# Mutations in an antibody Fv modelled against a Bacillus cereus group acyl carrier protein

The target was acyl carrier protein from the Bacillus cereus group: MMMGYNPMEVRKRTLEIIAELTEQEVENLDETSTLTDLGVDSLMALEIAVHLEREFDIFLSEEDLANIETIDDILDIYKGID

The starting Fv, with heavy (HC) and light (LC) chains each numbered sequentially, was: VH: QVQLVQSGAEVKKPGSSVKVSCKTSGGSLKRIAVNWVRQAPGQGPEWMGRVFIYYAKTNYAQKFQGRITITADKSTSTAYMELSSLTSEDTAIYYCARAVVYGGGRAFGYWGQGTLVTVSS VL: QSVLTQPPSASGTPGQRVTISCSGSSSNIGSNYVNWYQHLPGTAPKLLMSSDFNLASGVPARFSGSKSGTSASLAISGLRSEDEADYYCASYDDGSSDRVFGGGTKLTVL

Every structure and binding outcome described here was predicted by computation, not measured.

## HC R31->H

The first mutation replaced HC R31 in CDR-H1, which had no assignable contacts because the starting Fv could not be placed reliably on the target. With histidine, the modelled interaction became far stronger. HC H31 hydrogen-bonded to the backbone of target F59 through both its main chain and its side chain, and packed against target I77 and I81. A compact ring probably suited this partly hydrophobic site better than a long, charged arginine. The variant became the parent sequence.

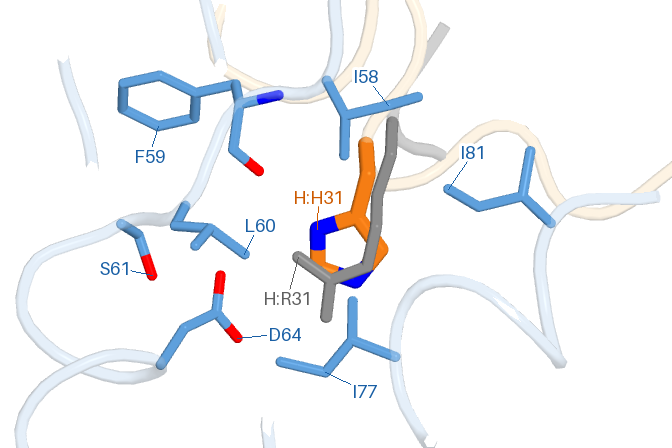
HC R31->H is shown with target F59, I77 and I81, with the old side chain in gray, the new one in orange and target residues in blue. Only one of the repeated predictions is pictured each time, with dashes for its possible hydrogen bonds; the text goes by what most predictions agree on, which may be fewer bonds.

## HC Y102->R

In CDR-H3, HC Y102 lay against target G4. Arginine here gave a poorer predicted binder, and the parent sequence was retained. HC R102 touched target M2 instead. Although HC K30 gained a salt bridge to target D64, main-chain hydrogen bonds from HC S28 to target I81 and from HC R106 to target E55 disappeared, which may have outweighed the gains.

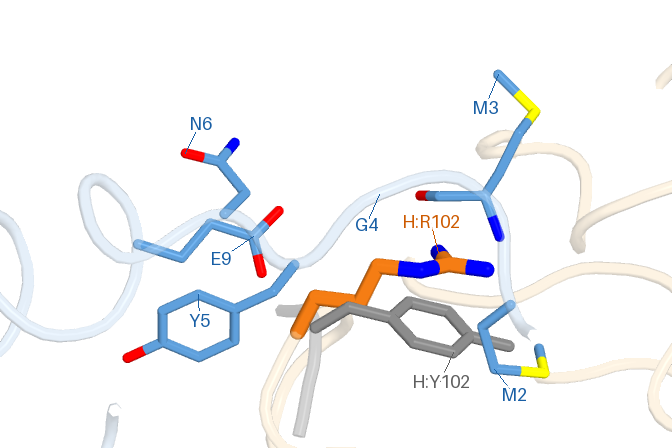
HC Y102->R is shown near target M2 and G4.

## HC G104->S

HC G104, also in CDR-H3, only grazed target E9, E55 and F56. The serine variant was much less likely to bind, by the model, and was discarded. No reliable complex emerged. A polar hydroxyl may have been ill suited to the surface near target F56, or serine may have favored a different loop shape.

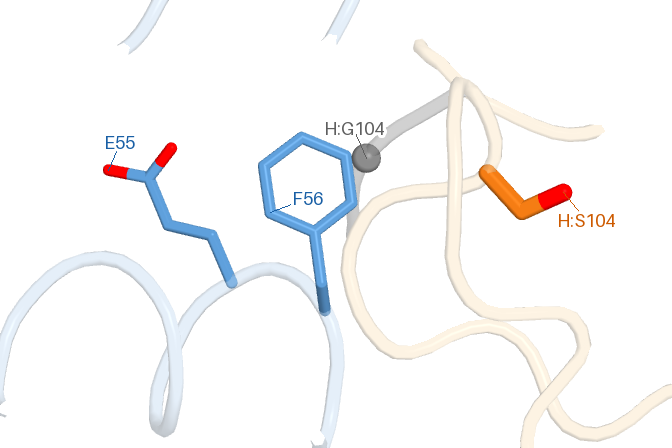
HC G104->S is overlaid on the parent pose beside target E55 and F56.

## HC A33->N

HC A33 in CDR-H1 made marginal contact with target D57. Its mutation to asparagine was computed to be highly unfavorable and was not kept. The Fv lost its well-defined placement, possibly because the amide needed more room than the methyl group it replaced.

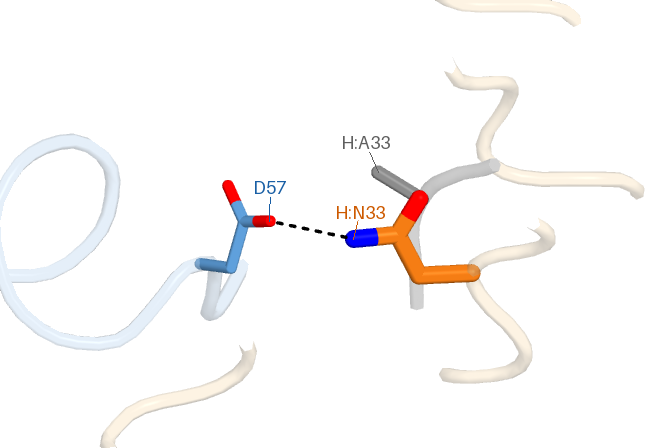
HC A33->N is shown beside target D57.

## LC Y33->W

In CDR-L1, LC Y33 hydrogen-bonded to E9 on a target helix. Tryptophan was expected to reduce affinity sharply, so tyrosine stayed. The model settled on no dependable pose. The indole is bulkier and lacks the hydroxyl, and it probably could not reproduce the bond to the carboxylate.

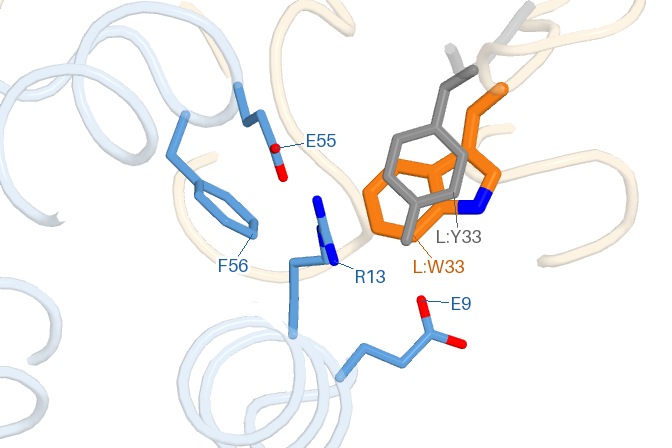
LC Y33->W is shown with target E9, R13, E55 and F56.

## HC A33->R

This variant put arginine in place of HC A33, at its light contact with target D57. It was a far poorer predicted binder and was set aside. Despite the possibility of a charge pair, no convincing complex formed. Together with the asparagine result, this suggested that the position had little spare volume.

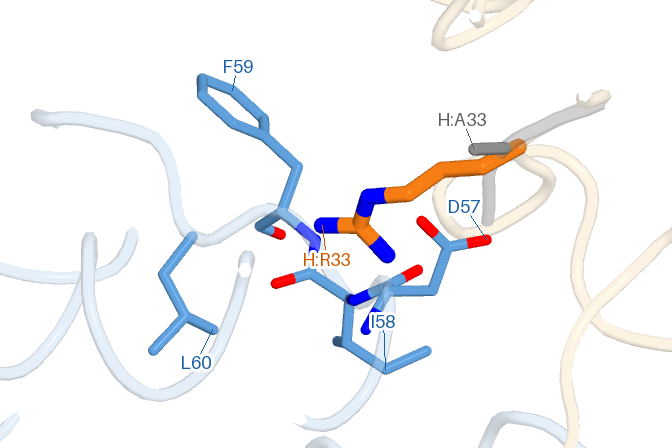
HC A33->R is overlaid on the parent pose with target D57, I58, F59 and L60.

## HC G105->A

HC G105 in CDR-H3 formed a main-chain hydrogen bond with target E55. Adding a methyl group made the modelled interaction much weaker, and glycine was retained. HC A105 merely brushed target E55, while neighboring HC R106 lost its packing and salt bridge with target D57. New contacts, including a salt bridge from LC R99 to that aspartate, did not compensate. The loop probably needed the conformational freedom of glycine to approach the target backbone.

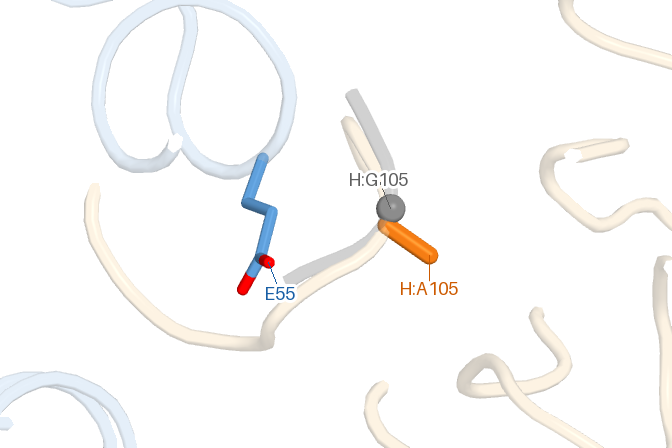
HC G105->A is shown next to target E55.

## HC N35->Q

HC N35 in CDR-H1 hydrogen-bonded to target D57. Lengthening it to glutamine was computed to be strongly unfavorable, leaving the parent sequence unchanged. The binding pose became uncertain. Since the amide was preserved, its exact reach appeared to matter.

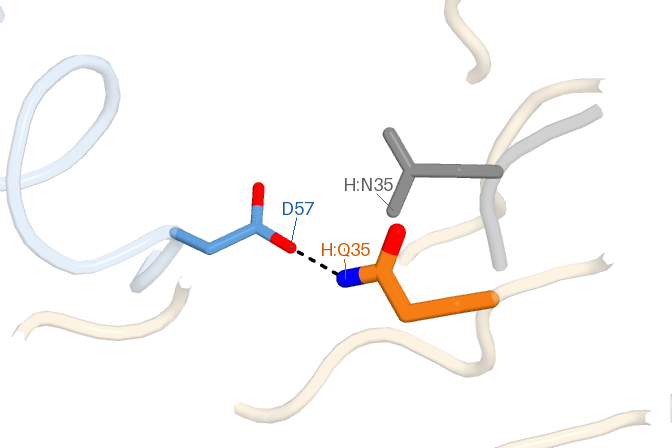
HC N35->Q is shown with target D57.

## LC Y92->E

In CDR-L3, LC Y92 packed against target R54 and hydrogen-bonded to it. Glutamate was expected to enhance affinity, and this variant became the parent sequence. LC E92 kept the packing and formed a salt bridge, so charge complementarity was the likely benefit. LC N32 also gained a hydrogen bond to target R54, and HC K30 a salt bridge to target D64, although HC V101 lost contact with target Y78.

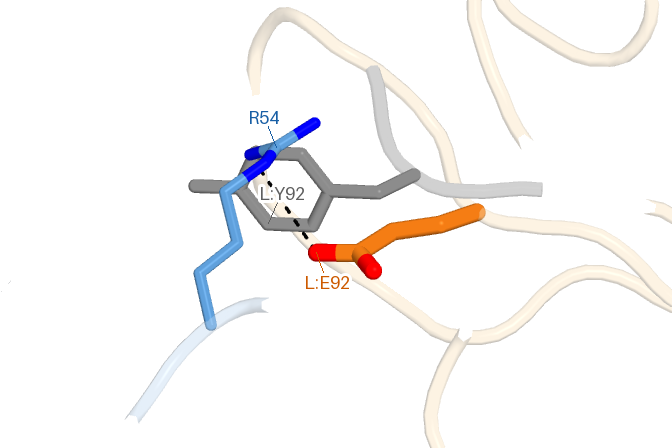
LC Y92->E is shown with target R54.

## HC N35->L

Leucine was next substituted for HC N35, the hydrogen-bond partner of target D57. By the model, the variant was far less likely to bind, and it was dropped. It had no trustworthy pose. Leucine is close to asparagine in size but cannot donate a side-chain hydrogen bond, so the position seemed to require both polarity and the appropriate length.

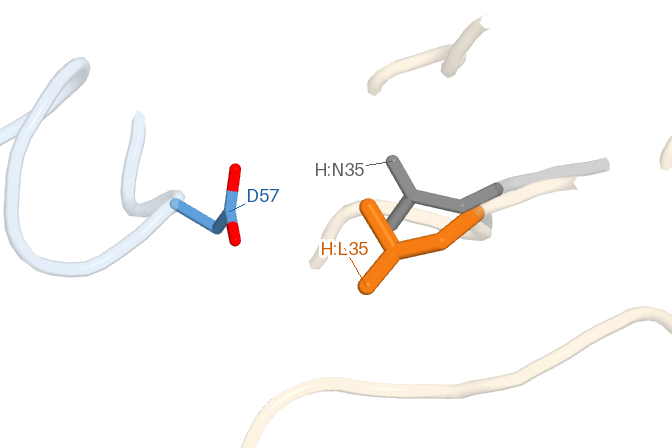
HC N35->L is shown facing target D57.

## HC Y102->V

In the current parent sequence, HC Y102 rested on target G4 and Y5. Valine produced a much poorer predicted binder and was not adopted. The Fv could no longer be positioned with confidence. In this background, the tyrosine may have helped steady CDR-H3 against the target's N-terminal loop.

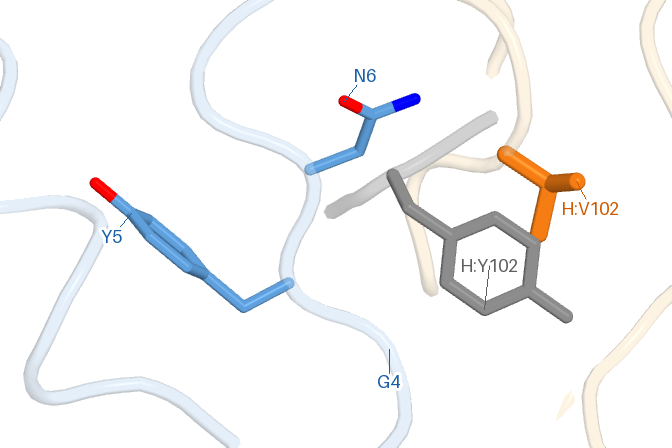
HC Y102->V is overlaid on the parent pose near target G4, Y5 and N6.

## LC E92->W

LC E92, which packed on target R54 and formed a salt bridge with it, was changed to tryptophan. The modelled interaction weakened greatly, so glutamate remained. LC W92 made no persistent target contact, and the bond from LC N32 to target R54 was also lost. New backbone bonds from HC G103 and G104 to target E9 apparently could not replace the charge pair.

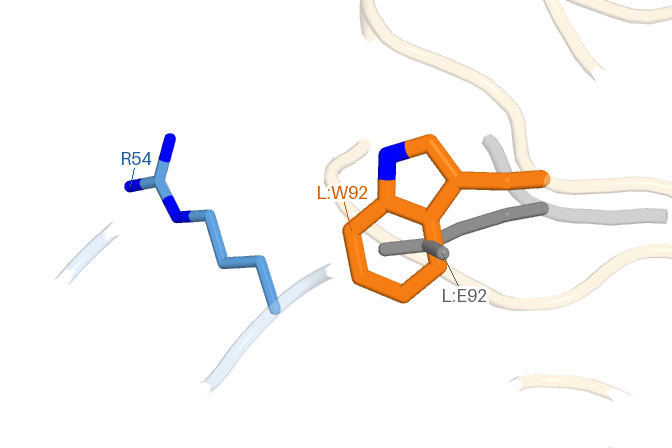
LC E92->W is shown near target R54.

## HC S28->N/Y102->R

Two mutations were combined: asparagine replaced HC S28 in CDR-H1, whose main chain bonded to that of target G80, and arginine replaced HC Y102, which lay on target G4 and Y5. The pair was computed to be favorable, and both entered the parent sequence. HC N28 preserved the backbone bond, HC R102 had no lasting target contact, and HC V101 regained its packing on target Y78. These contacts did not clearly explain the gain. Neither mutation could be credited separately, since HC S28->N was never tested alone and HC Y102->R had been unfavorable in an earlier background.

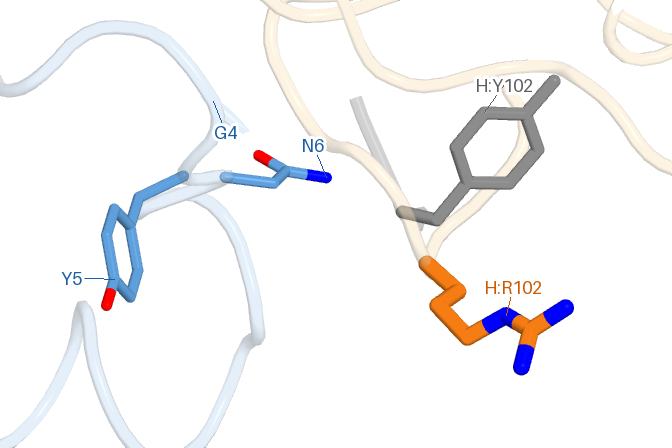
The HC Y102->R mutation of this pair is shown with target G4, Y5 and N6.

## HC G104->P

HC G104 now lightly touched target M8, E55 and F56. With proline, the Fv was a better predicted binder, and it became the parent sequence. HC P104 packed against target R13 and F56, and HC R106 also gained contact with that phenylalanine. Unlike serine, tested on an earlier parent, proline offered a nonpolar ring and a constrained backbone, which plausibly filled the site and held the loop in a suitable shape.

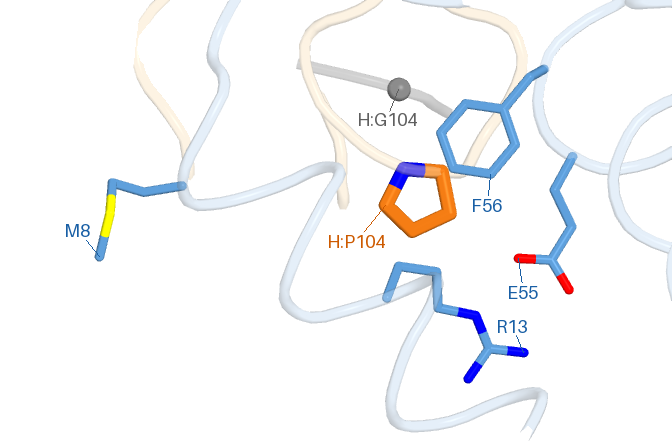
HC G104->P is shown with target M8, R13, E55 and F56.

## HC Y110->F

At the end of CDR-H3, HC Y110 packed on and hydrogen-bonded to the target's C-terminal D82. Removing its hydroxyl left the modelled interaction essentially unchanged, and the parent sequence was kept. HC F110 lost the bond but packed against target M3 as well as D82. Either the bond contributed little or the added packing offset its loss.

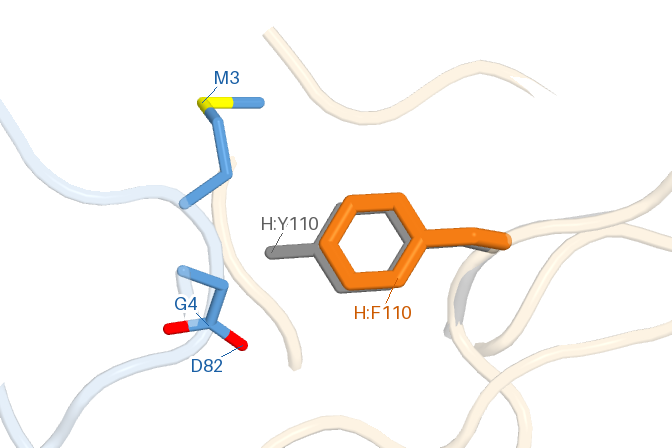
HC Y110->F is shown with target M3 and D82.

## HC G105->R

Arginine was introduced at HC G105, whose main chain bonded to target E55. The mutation was expected to reduce affinity severely and was rejected. No credible pose remained. As with alanine, a side chain probably obstructed the close backbone approach, even one opposite in charge to the nearby glutamate.

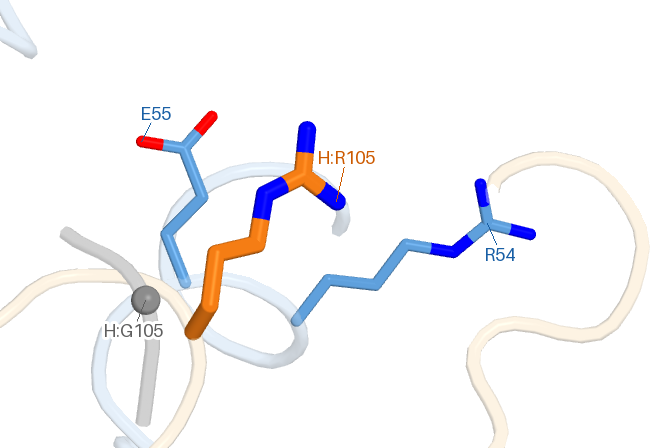
HC G105->R is shown beside target R54 and E55.

## HC R102->V

HC R102, which in this parent sequence touched target N6, was replaced with valine. The variant was about as likely to bind, by the model, and arginine was retained. HC V102 packed on target G4, and HC V2 gained contact with target D82. Valine had been highly unfavorable earlier, so the effect of this position evidently depended on its background. The intervening mutations, perhaps HC G104->P, may have made the loop less reliant on it.

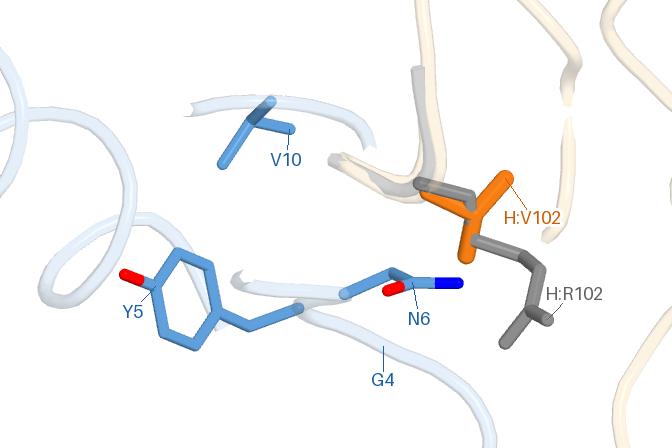
HC R102->V is shown with target G4, Y5, N6 and V10.

## The resulting Fv and the preferences of the target

The best design overall carried HC S28->N/R31->H/Y102->R/G104->P and LC Y92->E. It was a far better predicted binder than the starting Fv and had a confidently modelled interface.

Its sequence was: VH: QVQLVQSGAEVKKPGSSVKVSCKTSGGNLKHIAVNWVRQAPGQGPEWMGRVFIYYAKTNYAQKFQGRITITADKSTSTAYMELSSLTSEDTAIYYCARAVVRGPGRAFGYWGQGTLVTVSS VL: QSVLTQPPSASGTPGQRVTISCSGSSSNIGSNYVNWYQHLPGTAPKLLMSSDFNLASGVPARFSGSKSGTSASLAISGLRSEDEADYYCASEDDGSSDRVFGGGTKLTVL

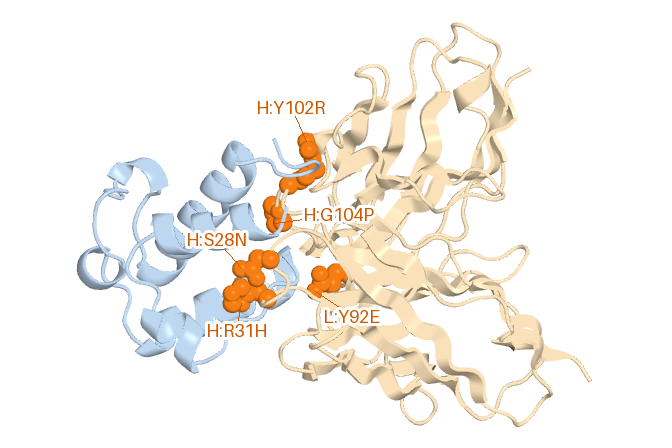
The final complex is shown with the target in pale blue, the binder in pale orange and the side chains that differ from the start as orange spheres.

The predictions favored a binder centered on target E53 to F59, where a helix runs into a loop. The acidic residues there were met by donors and positive charges: HC N35, R50 and R106 at target D57, and HC R50 and K57 at target E53. Target R54 preferred an acidic partner at LC 92 to an aromatic one, with LC D94 providing another salt bridge. HC F52 and Y55 covered target F59, while histidine at HC 31 bonded to its backbone and packed on target L60 and I77. HC I32 and V101 supplied nonpolar contact with target I81. Of these binder positions, only HC 31, HC 35 and LC 92 were tested by mutation.

In CDR-H3, the predictions favored proline at HC 104, against target R13 and F56, and glycine at HC 105, bonded to the backbone of target E55. They also favored keeping alanine at HC 33, asparagine at HC 35 and tyrosine at LC 33, which in the final model bonded to target R13. HC 110 accepted either tyrosine or phenylalanine, and the tolerance of HC 102 varied with the surrounding sequence. The changes to avoid, by the model, were larger residues at HC 33 or 105, a longer or nonpolar residue at HC 35, serine at HC 104, and tryptophan at LC 33 or 92. Arginine placed near a target carboxylate brought no predicted benefit where space appeared tight.